User: The target is small ribosomal subunit protein bS6: MYIIRPDIDKAEYEQVTARYEQAIKENGGNVKEVDEWGTRPFAYEIDHYDKGYYVLMTFTLDTTKLPALEERFKLDERVLRHQVVRLEEQASVPSQAAAA

The starting nanobody, numbered sequentially rather than by an antibody scheme, is: QVQLQESGGGLVQAGGSLRLSCTTSGFSFSVYNISWFRQAPGEEREFVGAINVIIGLTDYADSVKGRFTISRDNAKNTFYLQMNSLKTEDTAVYYCARKIRGSRGPVYYVWGQGTQVTVSS

The predicted pose of the binder on its target:
Amino acid sequence: MYIIRPDIDKAEYEQVTARYEQAIKENGGNVKEVDEWGTRPFAYEIDHYDKGYYVLMTFTLDTTKLPALEERFKLDERVLRHQVVRLEEQASVPSQAAAA
Amino acid sequence: QVQLQESGGGLVQAGGSLRLSCTTSGFSFSVYNISWFRQAPGEEREFVGAINVIIGLTDYADSVKGRFTISRDNAKNTFYLQMNSLKTEDTAVYYCARKIRGSRGPVYYVWGQGTQVTVSS
């Protein structure tokens, strides 16, 4: 998850989302889903903003590459907050293809 | 093989309450987001609300805000639409759906089969 400044235009939101989708791909990962929730108010101000643009990007990535990704988020002036959360897999039984 | 199945529809009097369920199956990860839509006869499908439990946000259409609440169960495979203070104009077939967009790809929805809600005066 990452939160973008609310005071940029739609084209720049797309540049931000494209940047981080590309960052995953360049590091050998795969972007599975991008869920844009749009601008939402905060309970408390963040860097003097009372709202931000929420994006949830679901991806696979080698965990050794994660620190570099988080550093890119920290340095990006357009990103107010970021958080990486490991998704729990569904009770994954071997697929029929895997059983073959 | 991914599936959404609604249940819990029925007949209810105006001012009453009803809880719909949306059961998810066949996904590789625990489903964290769904949307609810409704469609009255002769009308276009209308957005009702959505939830993303990872972000911790909900969104509701103005027509249902304050009356409807979306939640997910602890098993992480069922979402609920709690409908309170029901009005006759809430009569519709209710659908749960999952909005899916891959990297730079087209947006599409996985739809449930729908469940009928009828609000009588």
């Amino acid at each position: 998850m990452y939160i973008i400044r609310p005071d940029i235009d739609k084209a720049e939101y797309e540049q931000v989302t494209a940047r981080y989708e590309q960052a995953i791909k360049e590091n050998g990962g795969n972007v599975k889903e991008v869920d844009e929730w749009g601008t939402r108010p905060f309970a408390y101000e963040i860097d003097h903003y009372d709202k931000g643009y929420y994006v949830l990007m679901t991806f696979t990535l080698d965990t050794t590459k994660l620190p570099a990704l988080e550093e890119r988020f920290k340095l990006d002036e357009r990103v107010l907050r970021h958080q990486v959360v490991r998704l729990e897999e569904q009770a994954s039984v071997p697929s029929q293809a895997a059983a073959a | 093989q991914v599936q959404l199945q609604e249940s819990g529809g029925g007949l209810v009097q105006a001012g009453g309450s009803l809880r719909l369920s949306c059961t998810t199956s066949g996904f590789s990860f625990s489903v964290y987001n769904i949307s609810w839509f409704r469609q009255a006869p002769g009308e276009e499908r209308e957005f009702v609300g959505a939830i993303n439990v990872i972000i911790g946000l909900t969104d509701y259409a103005d027509s249902v805000k304050g009356r409807f609440t979306i939640s997910r169960d602890n098993a992480k495979n069922t979402f609920y639409l709690q409908m309170n203070s029901l009005k006759t104009e809430d009569t519709a077939v209710y659908y749960c759906a999952r909005k899916i967009r891959g990297s730079r790809g087209p947006v599409y929805y996985v739809w449930g089969q729908g469940t009928q809600v009828t609000v009588s005066s």

Advisor: All structures and outcomes here are model predictions, not experimental measurements.

User: Where does Ser103Met, in the binder's CDR3, stand relative to the starting design?

Advisor: The start has no reliable bound structure, so Ser103's partners are unknown. The variant is predicted to fall behind. It cannot be placed confidently either, leaving no contacts to explain why.

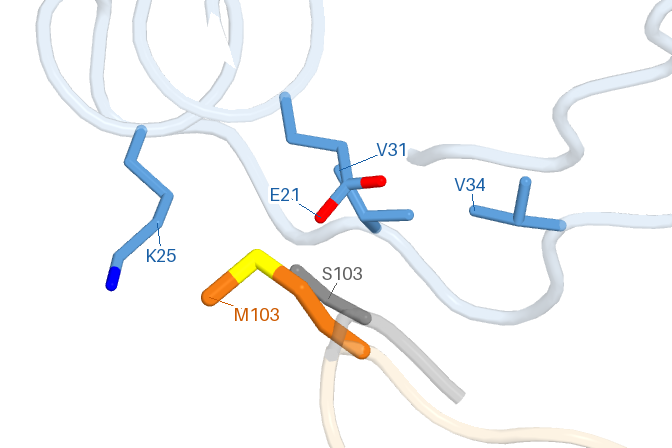
Ser103Met, with the old side chain gray, the new one orange, and target Glu21, Lys25, Val31 and Val34 blue. The close-ups each come from a single predicted structure, whose polar contacts are dashed; the discussion ignores those that don't recur across predictions.

User: Good or bad for binding: Asn33Pro, in CDR1?

Advisor: Asn33's contacts are likewise unknown. Bad, by prediction, and the placement stays uncertain. Proline removes a hydrogen-bonding side chain and restricts the backbone, either of which might hurt.

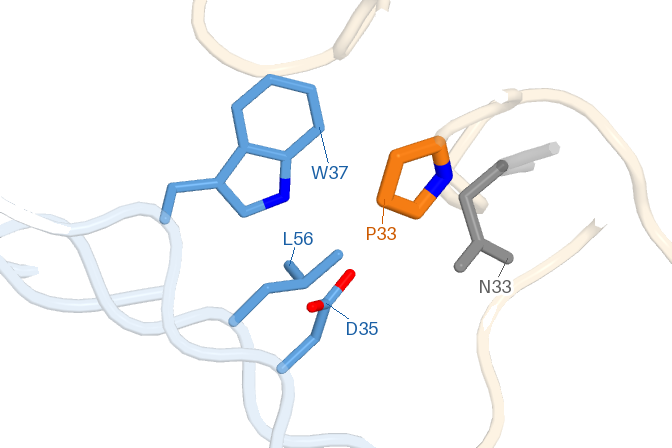
Asn33Pro, with target Asp35, Trp37 and Leu56.

User: Does Ile100Asn, in CDR3, make this a weaker binder?

Advisor: Ile100 has no assignable partners. Yes, predicted binding is weaker. Without a dependable structure, the cost of this hydrophobic-to-polar swap is unexplained.

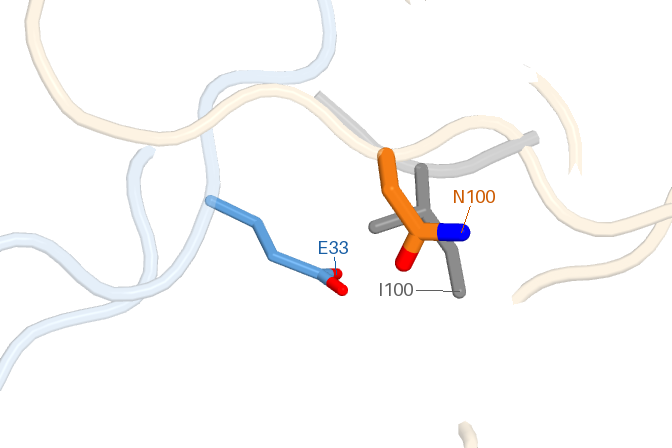
Ile100Asn, with target Glu33.

User: Is Ser103Arg a gain, a loss or neutral?

Advisor: Ser103's surroundings are still unresolved. A predicted loss, again with no clear binding mode. Since methionine also falls behind, long side chains may fit poorly here.

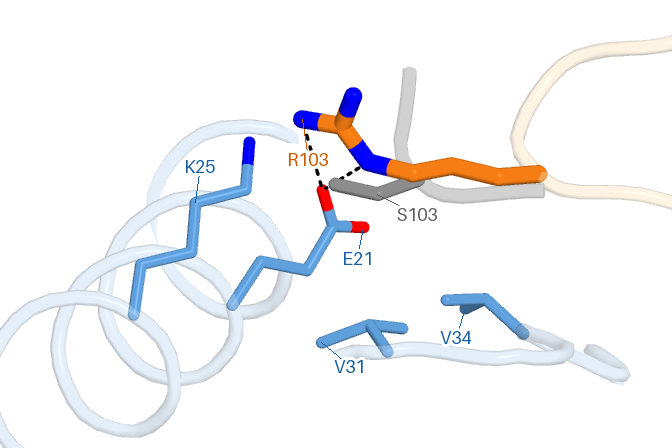
Ser103Arg, with target Glu21, Lys25, Val31 and Val34.

User: Where does Thr58Ser, in CDR2, stand against the start?

Advisor: Binder Thr58 has no contacts that can be trusted. The variant is predicted to come out ahead and becomes the working design. The nanobody now has a defined position, with Ser58 just grazing target Trp37 and Arg40. Such light contact explains little, though losing a methyl group may help CDR2 settle.

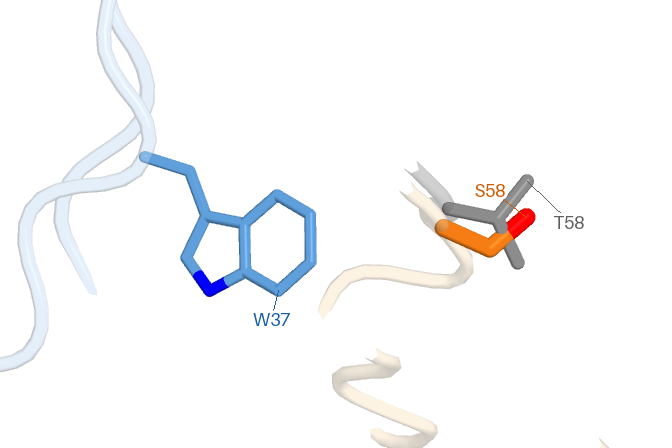
Thr58Ser, with target Trp37.

User: Good or bad: Tyr32Lys, in CDR1?

Advisor: Tyr32 hydrogen-bonds to Glu33 and rests against Leu56 and Thr58, all on the target's strands. Very bad, in the prediction. The complex becomes uncertain again. Lysine could in principle pair with glutamate, but charge apparently cannot replace the ring's packing.

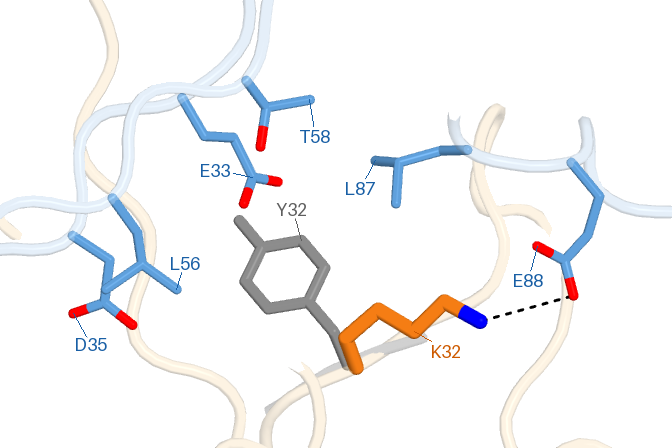
Tyr32Lys, with target Glu33, Asp35, Leu56 and Thr58.

User: Does Ile55Leu, in CDR2, weaken binding?

Advisor: Ile55 sits against target Met1, Trp37, Tyr54 and Leu56. No, predicted binding is much stronger, and the mutation is kept. Leucine touches the same residues, so moving the branch point away from the backbone probably improves the fit to this hydrophobic patch.

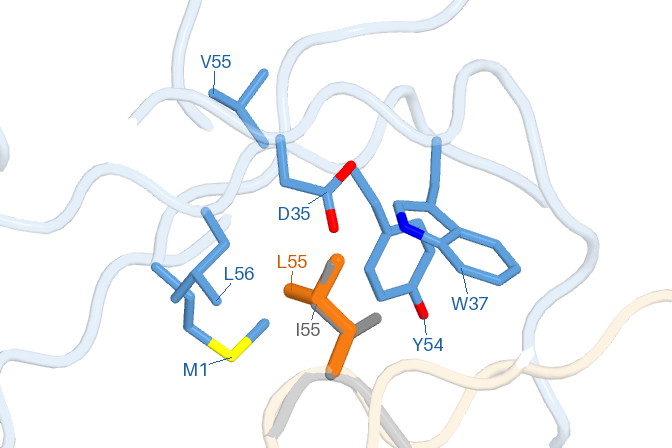
Ile55Leu, with target Met1, Trp37, Tyr54 and Leu56.

User: Label Leu57Val, also in CDR2, as gain, loss or neutral.

Advisor: Leu57 lies against target Trp37, Arg40 and Tyr54. A large predicted loss. The binder no longer docks convincingly, perhaps because the shorter, beta-branched valine cannot reach those partners.

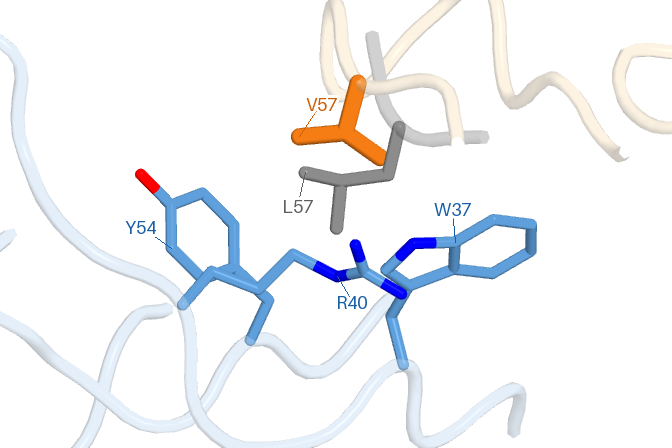
Leu57Val, with target Trp37, Arg40 and Tyr54.

User: Where does Gly102Pro, in CDR3, stand relative to the working design?

Advisor: Gly102 brushes target Lys32, Glu33 and Val34. Behind, by prediction. Proline still skims the first two. Binder Arg101 switches its salt bridge from target Glu36 to Asp35, and Ser103 gains a hydrogen bond to the target's Val31 backbone. However, binder Tyr32 loses its bond to Glu33, and Asp59 comes off target Trp37. A stiffer loop may shift the wider interface.

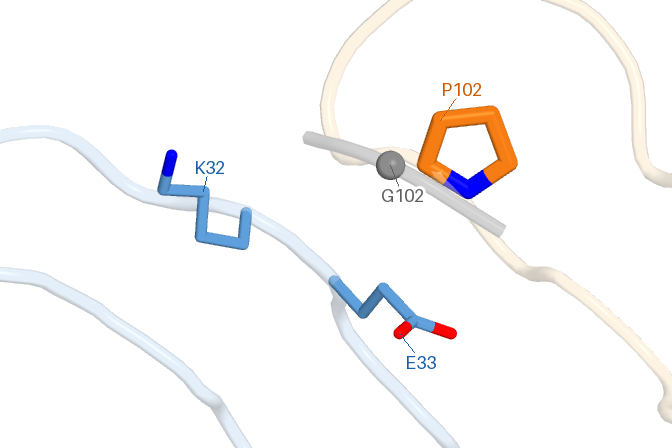
Gly102Pro, with target Lys32 and Glu33.

User: Good or bad for binding: Tyr32Gly?

Advisor: Tyr32 bonds to target Glu33 and covers Leu56 and Thr58. The computed effect is very bad. Glycine makes no lasting contact, while binder Asp59 leaves target Trp37 and framework Lys76 leaves target Glu88. New bonds to target Glu21 and the Glu88 backbone apparently cannot offset the missing ring.

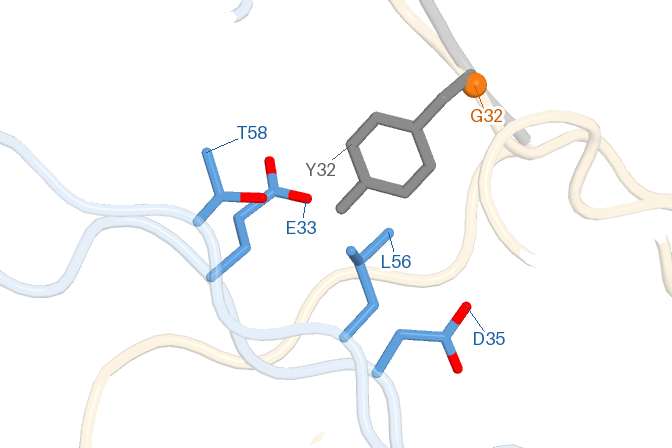
Tyr32Gly, with target Glu33, Asp35, Leu56 and Thr58.

User: Does Ser30Gly, in CDR1, make a weaker binder?

Advisor: Ser30 shares a backbone-to-backbone hydrogen bond with Glu88, in a target loop. Yes, far weaker, as modelled. Gly30 has no stable partner, and binder Lys76 loses its packing and salt bridge with Glu88, although the binder's Arg104 backbone gains a bond to target Glu21. Glycine has the same backbone groups, so added flexibility is the likely problem.

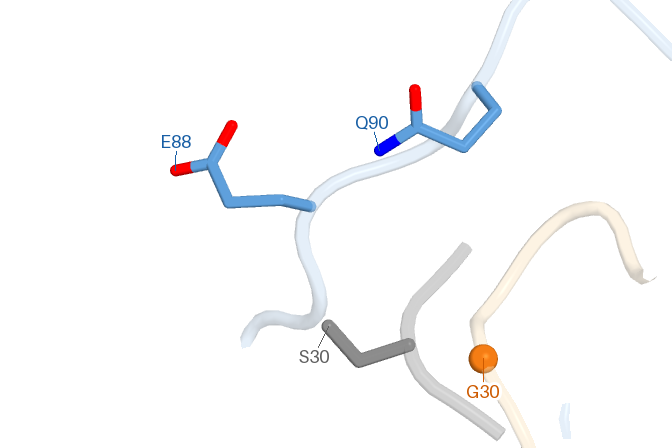
Ser30Gly, with target Glu88 and Gln90.

User: Gain, loss or neutral: Tyr32Asn?

Advisor: The tyrosine engages target Glu33, Leu56 and Thr58. A large predicted loss. Asparagine only grazes target Leu87, while binder Arg101 and Arg104 pick up target Glu21. Its amide can form hydrogen bonds, but the side chain is probably too short to reach tyrosine's partners.

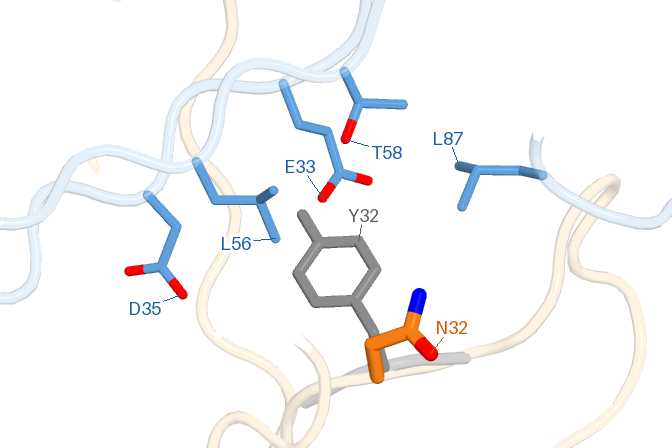
Tyr32Asn, with target Glu33, Leu56, Thr58 and Leu87.

User: This round pairs CDR1 and CDR2 mutations. Where does Asn33Thr/Asn52Asp stand?

Advisor: Asn33 lightly touches target Asp35, while Asn52 hydrogen-bonds to it and leans on target Trp37. The pair is predicted far behind the working design, with no reliable placement. Asp52 would put a negative charge beside Asp35 in place of a hydrogen-bond donor. That is a plausible cause, but neither mutation is tested alone.

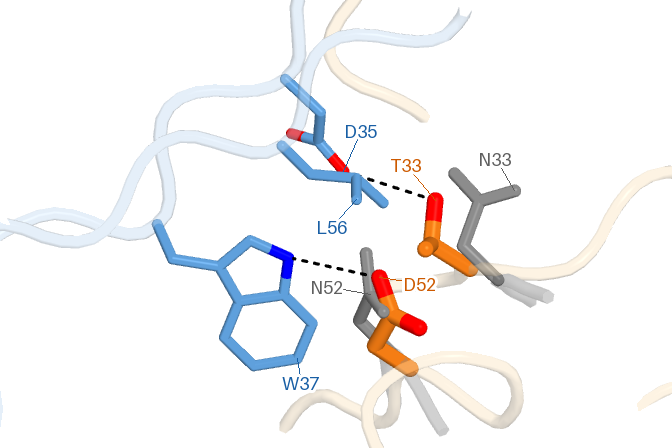
Asn33Thr/Asn52Asp, with target Asp35, Trp37 and Leu56.

User: Good or bad: Phe27Trp/Ile100Val, in CDR1 and CDR3?

Advisor: Phe27 just reaches target Gln90, and Ile100 skims target Glu33. Good, by prediction, and both join the working design. Trp27 has no consistent target contact, Val100 still skims Glu33, and the binder's Arg104 backbone gains a hydrogen bond to target Glu21. The benefit may come indirectly through loop shape, and cannot be assigned to either mutation.

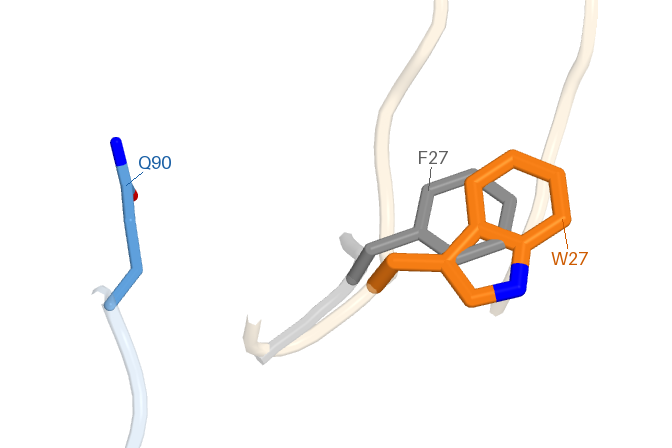
Phe27Trp, with target Gln90.

User: Does Ala50Val, in CDR2, weaken binding?

Advisor: Ala50 nestles against target Trp37. Yes, predicted binding is much weaker. Despite its size, valine hardly meets Trp37. Binder Asn52 loses its bond to target Asp35, and Tyr32 abandons target Glu33 and Thr58 for Asp35, with binder Phe29 taking its place. The extra bulk seems to push the interface out of register.

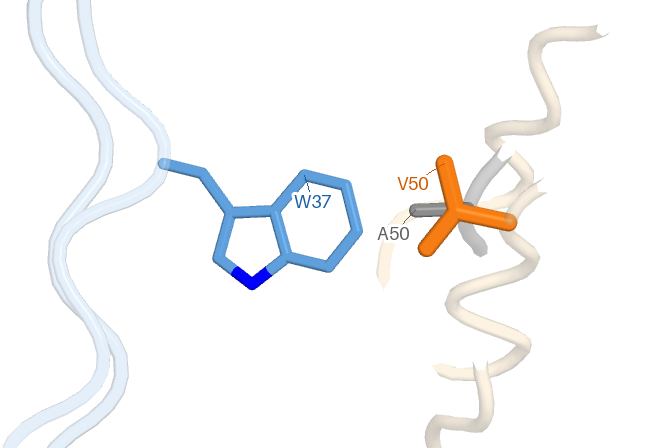
Ala50Val, with target Trp37.

User: How would you label Tyr32His: gain, loss or neutral?

Advisor: Tyr32 again spans target Glu33, Leu56 and Thr58. A large predicted loss. Histidine keeps only Leu56, and binder Ala50 and Asp59 come off target Trp37, despite new contacts from Phe29 to target Lys32 and the Ser58 backbone to target Arg40. The smaller ring apparently lacks tyrosine's combination of reach and packing surface.

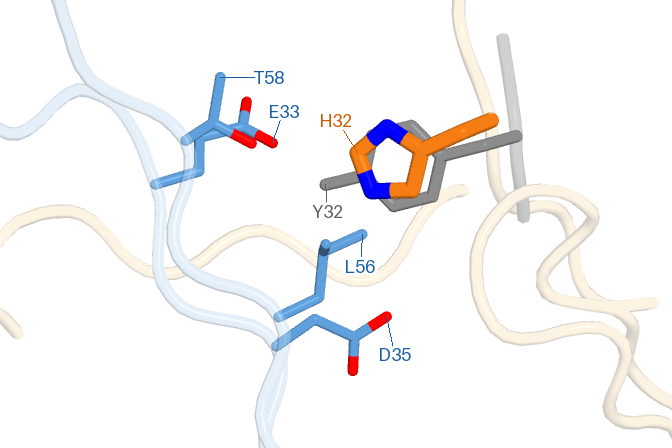
Tyr32His, with target Glu33, Asp35, Leu56 and Thr58.

User: Which variant ranks highest, and what does this target want?

Advisor: Phe27Trp/Ile55Leu/Thr58Ser/Ile100Val is predicted to bind far better than the start, with a confidently modelled interface. Its sequence is: QVQLQESGGGLVQAGGSLRLSCTTSGWSFSVYNISWFRQAPGEEREFVGAINVILGLSDYADSVKGRFTISRDNAKNTFYLQMNSLKTEDTAVYYCARKVRGSRGPVYYVWGQGTQVTVSS

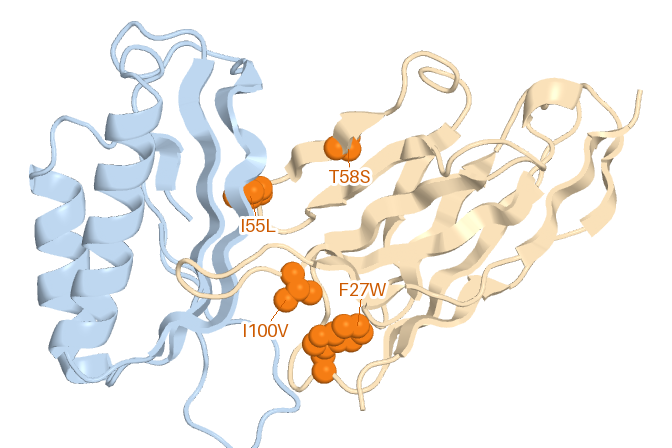
The final complex, with the target pale blue, the binder pale orange and side chains that differ from the start as orange spheres.

The predictions favor closely fitted hydrophobic side chains around target Trp37, Tyr54 and Leu56: leucine at binder positions 55 and 57, and a small alanine at 50. They favor tyrosine at binder position 32, whose ring packs on the strands while it bonds to target Glu33, and asparagines at 33 and 52 to hydrogen-bond with target Asp35. Serine is preferred at binder position 58, and at 30, where the backbone pairs with target Glu88.

Complementary charges surround this core in the model, though no round tests them directly: binder Asp59 meets target Arg40, Lys76 meets Glu88, Arg98 meets Glu33, and Arg101 meets Glu21 and Glu36. Binder Ser103 adds hydrogen bonds to Glu21 and Lys25 on a target helix.

In the binder, the predictions argue against beta-branching at 50, 55 and 57, replacing Tyr32, glycine at 30, proline at 33 or 102, asparagine at 100, long side chains at 103 and, more tentatively, an acidic residue facing target Asp35.